Target, a DUF551 domain-containing protein from Hyphomicrobiales: MSDVGMITTVTDACVFVRQWFGWADELAGGPITAPFEVPDAIKCVNRQLGKLWLPNHDLPEPEVDLFSVQDRLVSPHCFEQDADGVVAAIWENQYVWGCGFKPSTGSQLWVSGDWPDAQSDMGAWRPTPDRVDTPIIFVLLANMMWASEMSEMDDADKRPTGIDRPLWRVGPWHGFDGFWINDARDIIRMQGLGWGLTAWRT

Starting nanobody: QVQLQESGGGLVQAGGSLRLSCAASGNIFIPYLMGWYRQAPGKEREFVAAITIRLKTYYADSVKGRFTISRDNAKNTVYLQMNSLKPEDTAVYYCASNQAYYWGQGTQVTVSS

Backbone model:
């Protein structure tokens, strides 16, 4: 797919991550027991990958800590509403920024911390015009890249030739530029602020 | 708020060695990725080396074999051992954490011929 990008939904991202690691097993998590409505994006992650949140289970091969190798995708078993009704779903690995949802606003993305358009204390949430789906896809793909055994880092403008197909198209997001893939779908490039990470399957 | 403090820069003759250090403070969490970048006068900042919390390392081609990045997670400190220095390595070296989101103030390295 030339211009569209292979990934447009959270389901697409989960399926791609499973294919990237070669996971064929059922990875559905247990029922989400939160006493409030959970966005469909999170239910989708739980159906596709939720076993990876469960304690004391055999992980598929290769074993990776997909949900916390870098930024953290919070387990729905740990969801807590704060005083304003916001539930944190994602924490940046040093708690610089966070993403969440408020059950009463569905899939609307709420953000906290340092963002290009505004800064706030962590835990001071504000709504955005975006959906919580967007940062969930980002964390799934970024953590997939960081968890990949074979990878190389360089300057952003040194992208290897032939890795030019959009994997996931999103505008600038927290200094992130995007994800690209080669035709054979075995090499992926993630570009950030002044750097690039290239990962490949073996 | 994360604060990064570099040290260990200085003047050295070509072929010499220097060891840079960068201590992270302010946030009690250990950064997943720490790295070094450099900027020579009139040039763009460029990637030098990075290391993950699990000690996986990355190097720019121009420094492979000469520079070694390491970290001490107990001290929340990252190091850059620079050997076989060349005049082309002259730059301000910056420590960066977490996808180059936080930056130190920089330390000058000058390699004389």
């Amino acid at each position: 797919m030339s211009d569209v990008g292979m990934i447009t939904t959270v389901t697409d991202a989960c399926v791609f991550v499973r294919q990237w690691f070669g996971w064929a097993d059922e990875l559905a998590g247990g029922p989400i027991t939160a006493p409030f409505e959970v966005p469909d994006a999170i239910k989708c992650v739980n159906r596709q990958l939720g076993k990876l949140w469960l304690p004391n289970h055999d992980l598929p091969e290769p074993e990776v800590d997909l949900f916390s190798v870098q930024d953290r995708l919070v387990s729905p078993h740990c969801f807590e509403q704060d005083a304003d009704g916001v539930v944190a779903a994602i924490w940046e690995n040093q708690y610089v920024w966070g993403c969440g949802f408020k059950p009463s606003t569905g899939s609307q993305l709420w953000v906290s911390g340092d963002w290009p358009d505004a800064q706030s204390d962590m835990g001071a949430w504000r709504p955005t015009p975006d959906r919580v789906d967007t940062p969930i896809i980002f964390v799934l793909l970024a953590n997939m890249m960081w968890a990949s055994e074979m990878s190389e880092m360089d300057d952003a403008d040194k992208r290897p030739t032939g890795i030019d197909r959009p994997l996931w198209r999103v505008g600038p997001w927290h200094g992130f530029d995007g994800f690209w893939i080669n035709d054979a779908r075995d090499i992926i490039r993630m570009q950030g602020l002044g750097w690039g990470l290239t990962a490949w399957r073996t | 708020q994360v604060q990064l403090q570099e040290s260990g820069g200085g003047l050295v003759q070509a072929g010499g060695s220097l060891r840079l250090s960068c201590a992270a403070s302010g946030n009690i969490f250990i950064p997943y990725l720490m790295g070094w970048y450099r900027q020579a006068p009139g040039k763009e900042r460029e990637f030098v080396a990075a290391i993950t919390i699990r000690l996986k390392t990355y190097y720019a081609d121009s420094v492979k074999g000469r520079f070694t990045i390491s970290r001490d997670n107990a001290k929340n400190t990252v190091y850059l051992q620079m050997n076989s220095l060349k005049p082309e390595d002259t730059a301000v070296y910056y420590c960066a954490s977490n996808q180059a989101y936080y930056w130190g103030q920089g330390t000058q390295v000058t390699v004389s011929s």

The site combined the target's helix residue W146, strand residues including M153 and W195, and loops carrying V69, Q70 and N93 to V96. The nanobody reached it with all three CDRs and part of its framework. Numbering is sequential along each chain and follows no antibody scheme. All structures and binding changes here were predicted by computation, not observed in experiments.

## Round 1: positions 100 and 102

CDR3 received two mutations, A to V at position 100 and Y to N at position 102. A100 had grazed the target's L193 and W195, while Y102 lay against its V96. The pair was predicted to bind far worse, and no reliable complex emerged. Crowding by valine or loss of the aromatic ring could have been responsible.

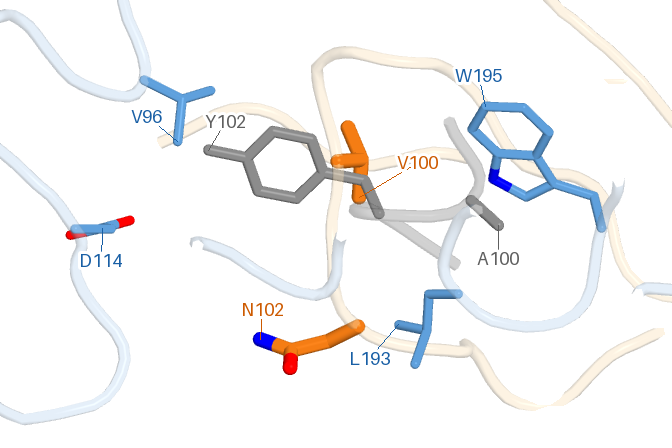
Y102N and A100V laid onto the earlier pose near target V96, D114, L193 and W195, with old side chains gray, new ones orange and target residues blue. In every panel, a dashed line is a polar contact in that particular model; only those that persist from model to model count as bonds in the text.

## Round 2: position 99

Q to M at position 99 changed a CDR3 residue that rested on the target's W146 and W195, with a backbone hydrogen bond to W195. This was predicted to improve binding and became the baseline. M99 kept those contacts and also reached the target's Q70. A flexible, nonpolar chain probably suited the tryptophans better than a polar amide did.

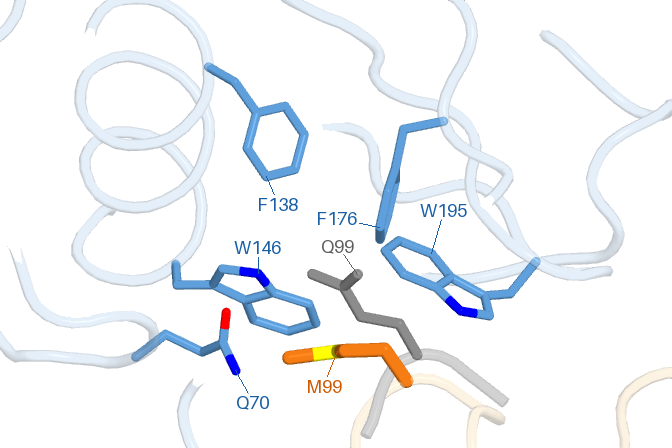
Q99M among target Q70, F138, W146, F176 and W195.

## Round 3: position 58

In CDR2, Y went to V at position 58. The tyrosine had hydrogen-bonded to the target's S151 and covered S151, E152, M153 and L197. The mutation was predicted to be severely damaging, leaving the binding mode uncertain. Valine likely fell short of that surface, and it had no hydroxyl to offer.

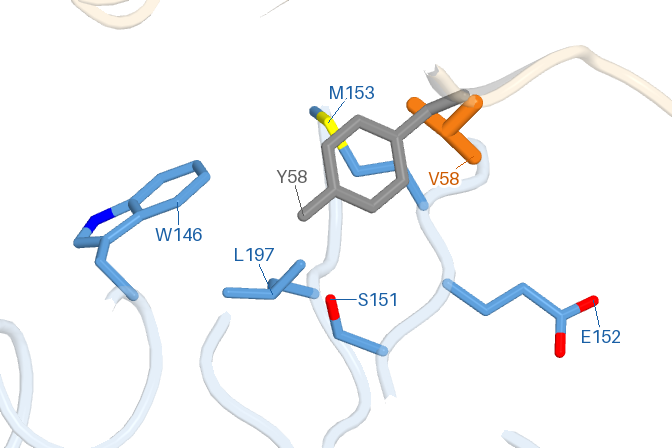
Y58V laid onto the earlier pose beside target W146, S151, E152, M153 and L197.

## Round 4: positions 32 and 101

Y to T at position 32 came with Y to N at position 101. In CDR1, Y32 had sat against the target's V69, Q70 and W146, its backbone bonded to N93. Y101 had touched the target's H174 and L193 and hydrogen-bonded to W97. Predicted binding was much worse, with no dependable pose. Small polar residues presumably could not replace the rings, though either loss might have sufficed.

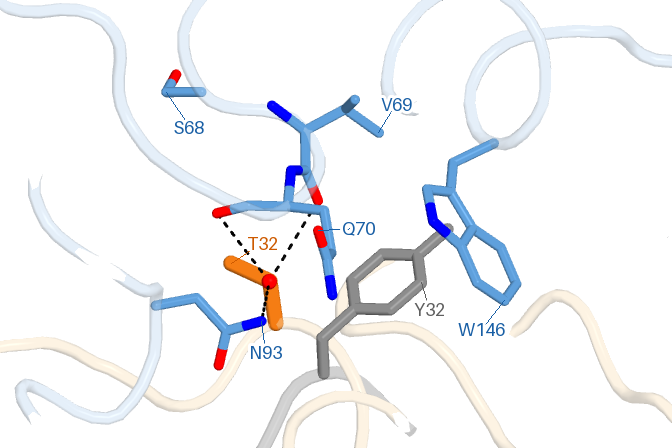
Y32T with target S68, V69, Q70, N93 and W146.

## Round 5: position 29

F to D at position 29 replaced a CDR1 residue that leaned on the target's Y95 and made a backbone hydrogen bond to Q94. It was predicted to be tolerated, without displacing the baseline. D29 only brushed those residues, suggesting that the ring had contributed little.

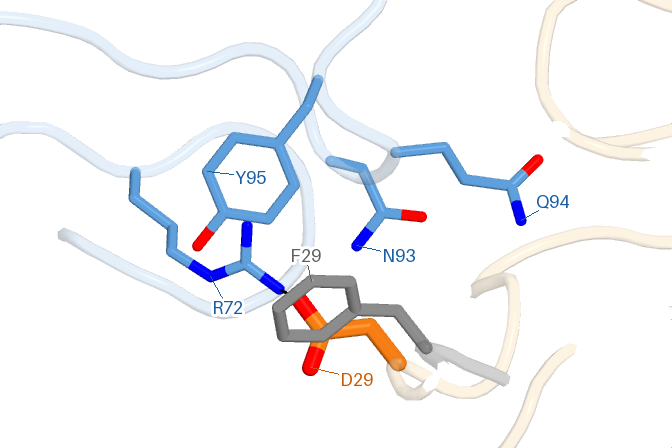
F29D near target R72, N93, Q94 and Y95.

## Round 6: positions 27 and 29

Next came N to Y at position 27 and F to Y at position 29. N27 had hydrogen-bonded to the target's Q94, and F29 had contacted Q94 and Y95. Predicted binding was essentially unchanged, so the baseline stayed. Y29 still met Y95, but the pair's hydrogen bonds to Q94 disappeared, as did the packing of binder P31. This stretch of CDR1 seemed permissive.

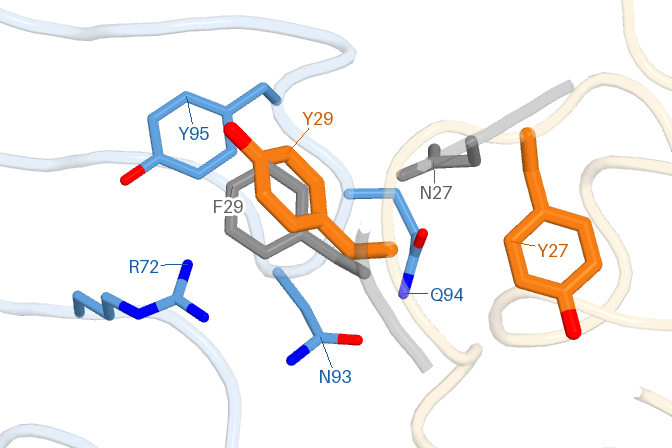
F29Y and N27Y near target R72, N93, Q94 and Y95.

## Round 7: position 31

P to V at position 31 altered a CDR1 residue nestled against the target's Q94. This was predicted to impair binding greatly, and the nanobody could not be placed with confidence. That modest contact hardly explained the result. Proline's restricted backbone may have held the loop in shape.

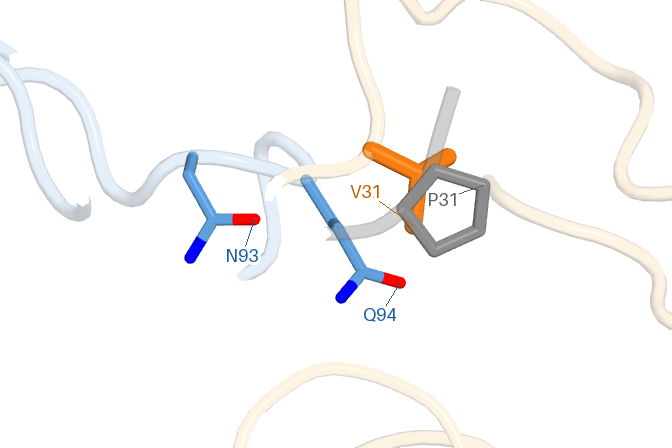
P31V beside target N93 and Q94.

## Round 8: positions 30 and 58

I to Q at position 30 was paired with Y to L at position 58. I30 had bonded through its backbone to the target's Q94, while Y58 covered the strand around S151. The variant was predicted to bind far worse and lacked a credible pose. Given round 3, losing the tyrosine was the likelier cause, although Q30 was not tested alone.

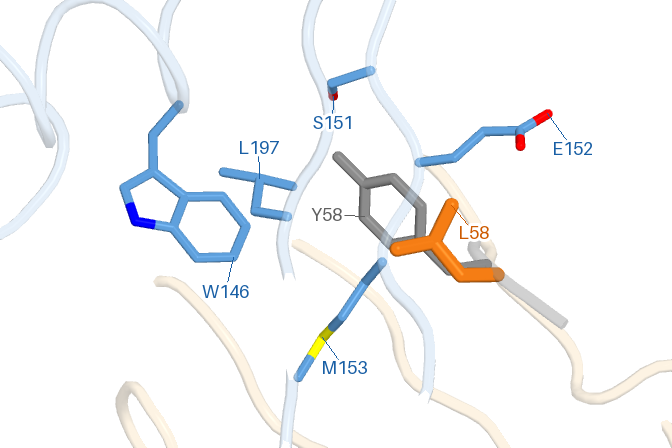
Y58L with target W146, S151, E152, M153 and L197.

## Round 9: positions 30 and 32

The mutations were I to T at position 30 and Y to F at position 32. I30 had its backbone bond to the target's Q94, and Y32 sat on V69, Q70 and W146 while bonding to N93. Together they were predicted to be advantageous, and both entered the baseline. The contacts stayed the same and did not explain the gain. Shedding a hydroxyl may have suited the largely nonpolar patch, but T30 could also have helped.

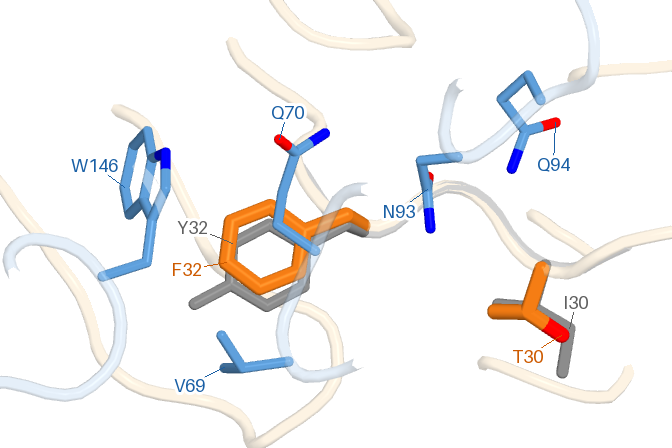
Y32F and I30T with target V69, Q70, N93, Q94 and W146.

## Round 10: positions 58 and 99

Y to L at position 58 returned, with M to I at position 99. Both old residues had touched the target's W146, Y58 from beside the S151 strand and M99 from beside Q70 and W195. The combination was predicted to be very damaging, and no convincing complex formed. Losing Y58 could have accounted for this, leaving isoleucine's effect unknown.

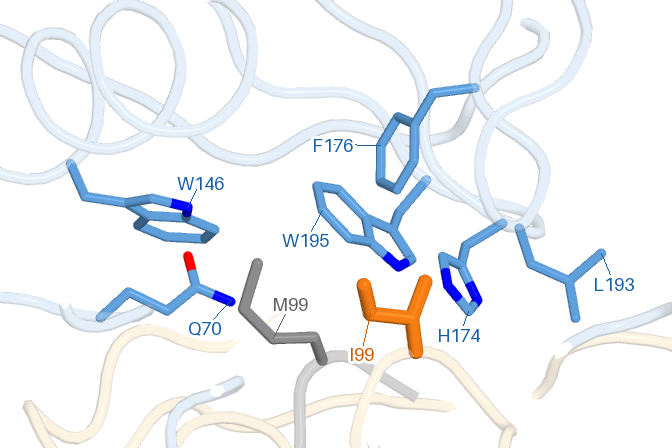
M99I among target Q70, W146, H174, F176, L193 and W195.

## Round 11: positions 31 and 99

P to V at position 31 was combined with M to L at position 99. P31 had rested on the target's Q94, and M99 on Q70, W146 and W195. Binding was predicted to be much worse, with the pose unresolved. V31 alone had done the same in round 7, so this said little about leucine.

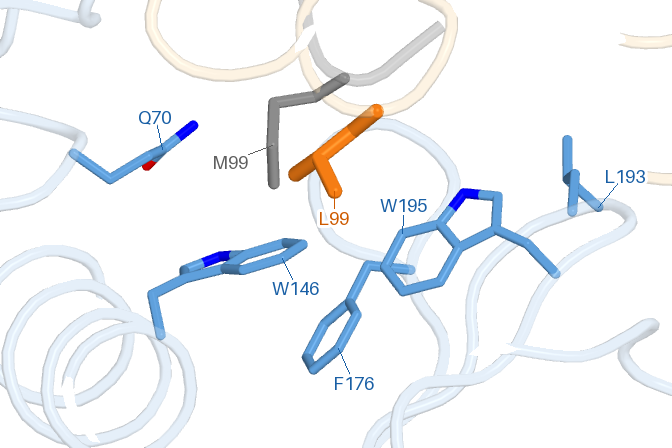
M99L among target Q70, W146, F176, L193 and W195.

## Round 12: positions 32 and 59

F to L at position 32 accompanied Y to H at position 59. F32 had occupied the target's V69, Q70 and W146 patch, whereas Y59 in CDR2 merely skimmed M153. These mutations were predicted to impair binding severely, and no trustworthy pose remained. Losing the more engaged F32 ring was the natural suspect, though H59 could not be excluded.

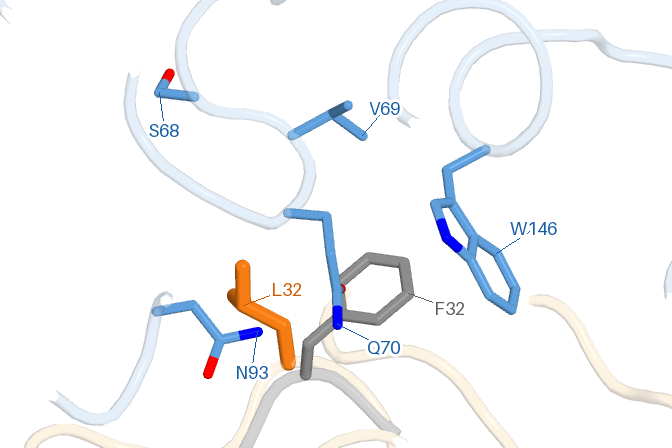
F32L with target S68, V69, Q70, N93 and W146.

## Round 13: positions 32 and 58

F went to Y at position 32, and Y to N at position 58. F32 had lain on the target's V69, Q70 and W146, and Y58 had spanned W146, S151 to M153 and L197. The variant was predicted to bind far worse, without a settled pose. Earlier baselines had accommodated Y32, which pointed to N58. Asparagine could form hydrogen bonds but probably lacked the reach and surface.

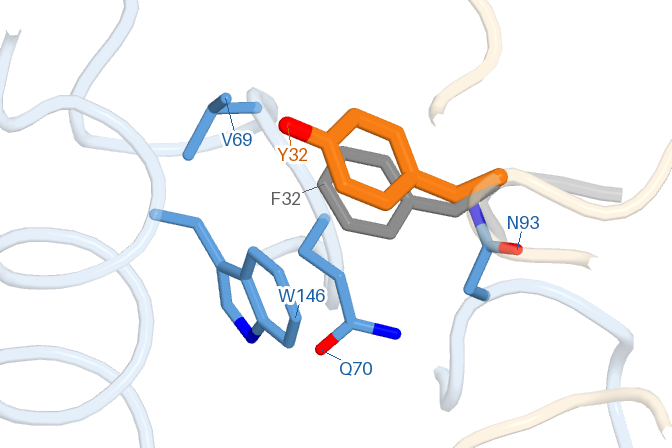
F32Y laid onto the earlier pose beside target V69, Q70, N93 and W146.

## Round 14: positions 29 and 32

F to G at position 29 was tried with F to Y at position 32. F29 had touched the target's Y95, and F32 its V69, Q70, N93 and W146. The pair was predicted to bind worse and was dropped. G29 barely reached Q94, Y32 kept the same contacts, and binder Y102 gained a hydrogen bond to target D114. Since position 29 had tolerated change, the restored hydroxyl may have been the cost, though this was not isolated.

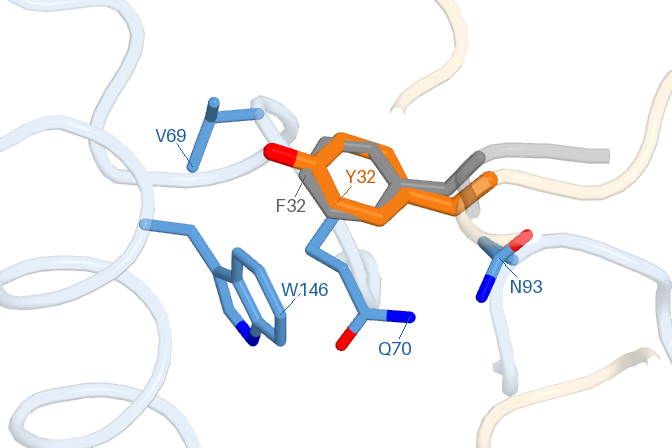
F32Y with target V69, Q70, N93 and W146.

## Round 15: positions 28 and 54

I to K at position 28 came with R to G at position 54. I28 in CDR1 had no lasting target contact, while R54 in CDR2 formed a salt bridge with the target's D65. The pair was predicted to improve binding and became the baseline. K28 lay along the target's Y95 and bonded through its backbone to Q94, whereas G54 made no stable contact. The new contacts may have outweighed the salt bridge, or glycine may have relaxed CDR2.

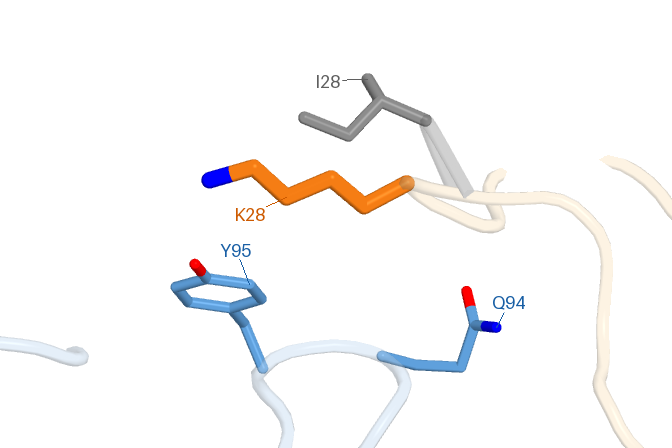
I28K beside target Q94 and Y95.

## Round 16: positions 29 and 98

F to G at position 29 was joined by N to G at position 98. F29 had touched the target's Y95 and bonded to Q94, against which N98 in CDR3 also rested. This variant was predicted to bind better, and both glycines were carried forward.

G29 left the interface, and binder K28 and T30 lost their backbone bonds to Q94. Instead, binder G98 and S97 hydrogen-bonded to Q94, P31 settled against it, and Y101 reached the target's E92. Removing side chains perhaps let the loops reseat around Q94. Round 14 argued against crediting G29 alone.

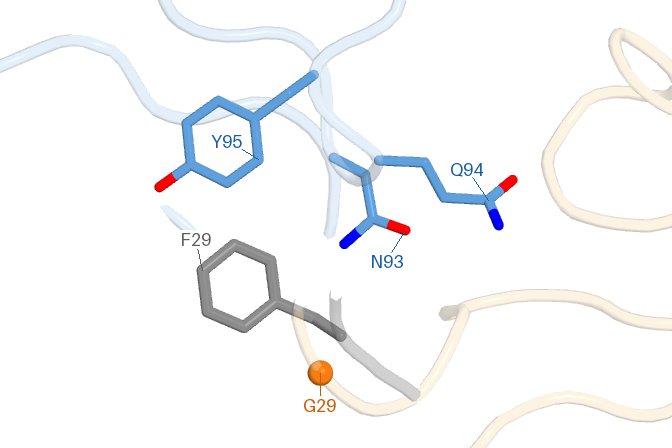
F29G near target N93, Q94 and Y95.

## Round 17: positions 32 and 100

F to V at position 32 was paired with A to S at position 100. F32 had covered the target's V69, Q70 and W146, while A100 grazed L193 and W195. The result was predicted to be strongly damaging. V32 still contacted Q70 and N93 but lost V69 and W146, and binder L33 and F47 lost packing on target M153 and D155, respectively. S100 remained peripheral, so the missing ring was the likelier cause.

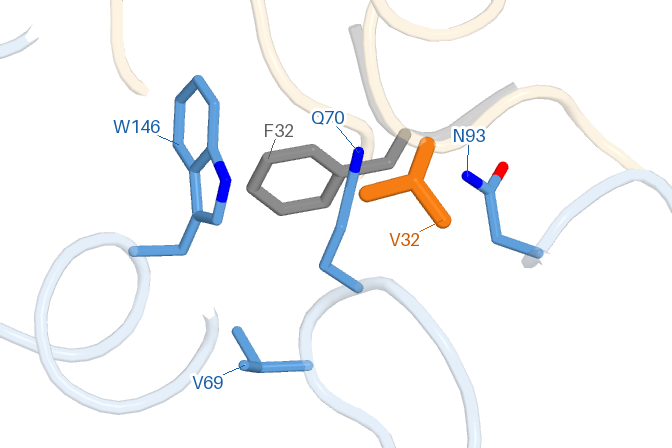
F32V with target V69, Q70, N93 and W146.

## The design and its target

The best design came from round 16 and was predicted to bind far better than the start, with a confidently modelled interface. It carried I28K, F29G, I30T, Y32F, R54G, N98G and Q99M.

Final sequence: QVQLQESGGGLVQAGGSLRLSCAASGNKGTPFLMGWYRQAPGKEREFVAAITIGLKTYYADSVKGRFTISRDNAKNTVYLQMNSLKPEDTAVYYCASGMAYYWGQGTQVTVSS

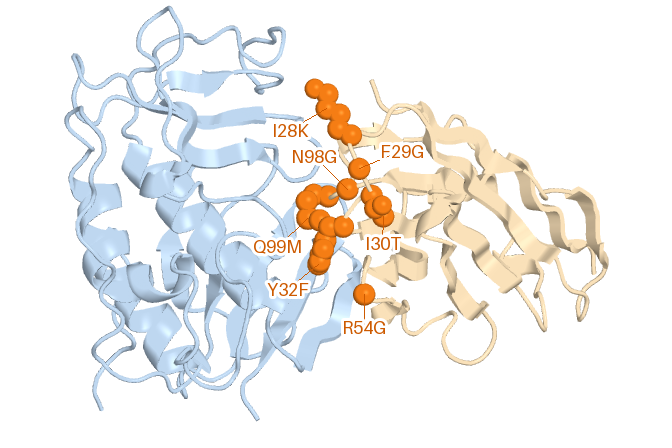
The final complex, with the target pale blue, the binder pale orange and side chains differing from the start as orange spheres.

The predictions favored surrounding the target's W146 with large, mostly nonpolar binder side chains: an aromatic at 32, apparently best as F, the unchanged L33, Y at 58 and M at 99. Y58 also supplied a hydrogen bond to S151, and M99 covered W195. Binder F47 and K56 held the target's S148 to D155 stretch but were never varied. Y101 and Y102 lay around the target's V96 and looked worth keeping, although they were only replaced in pairs with other mutations.

Near the target's Q94 and Y95, the predictions favored P at binder position 31 and, as parts of paired mutations, K at 28 and G at 98. Position 29 accepted varied side chains. The clearest things to avoid were replacing P31 with valine, shrinking Y58 and, with less direct evidence, giving up the ring at 32.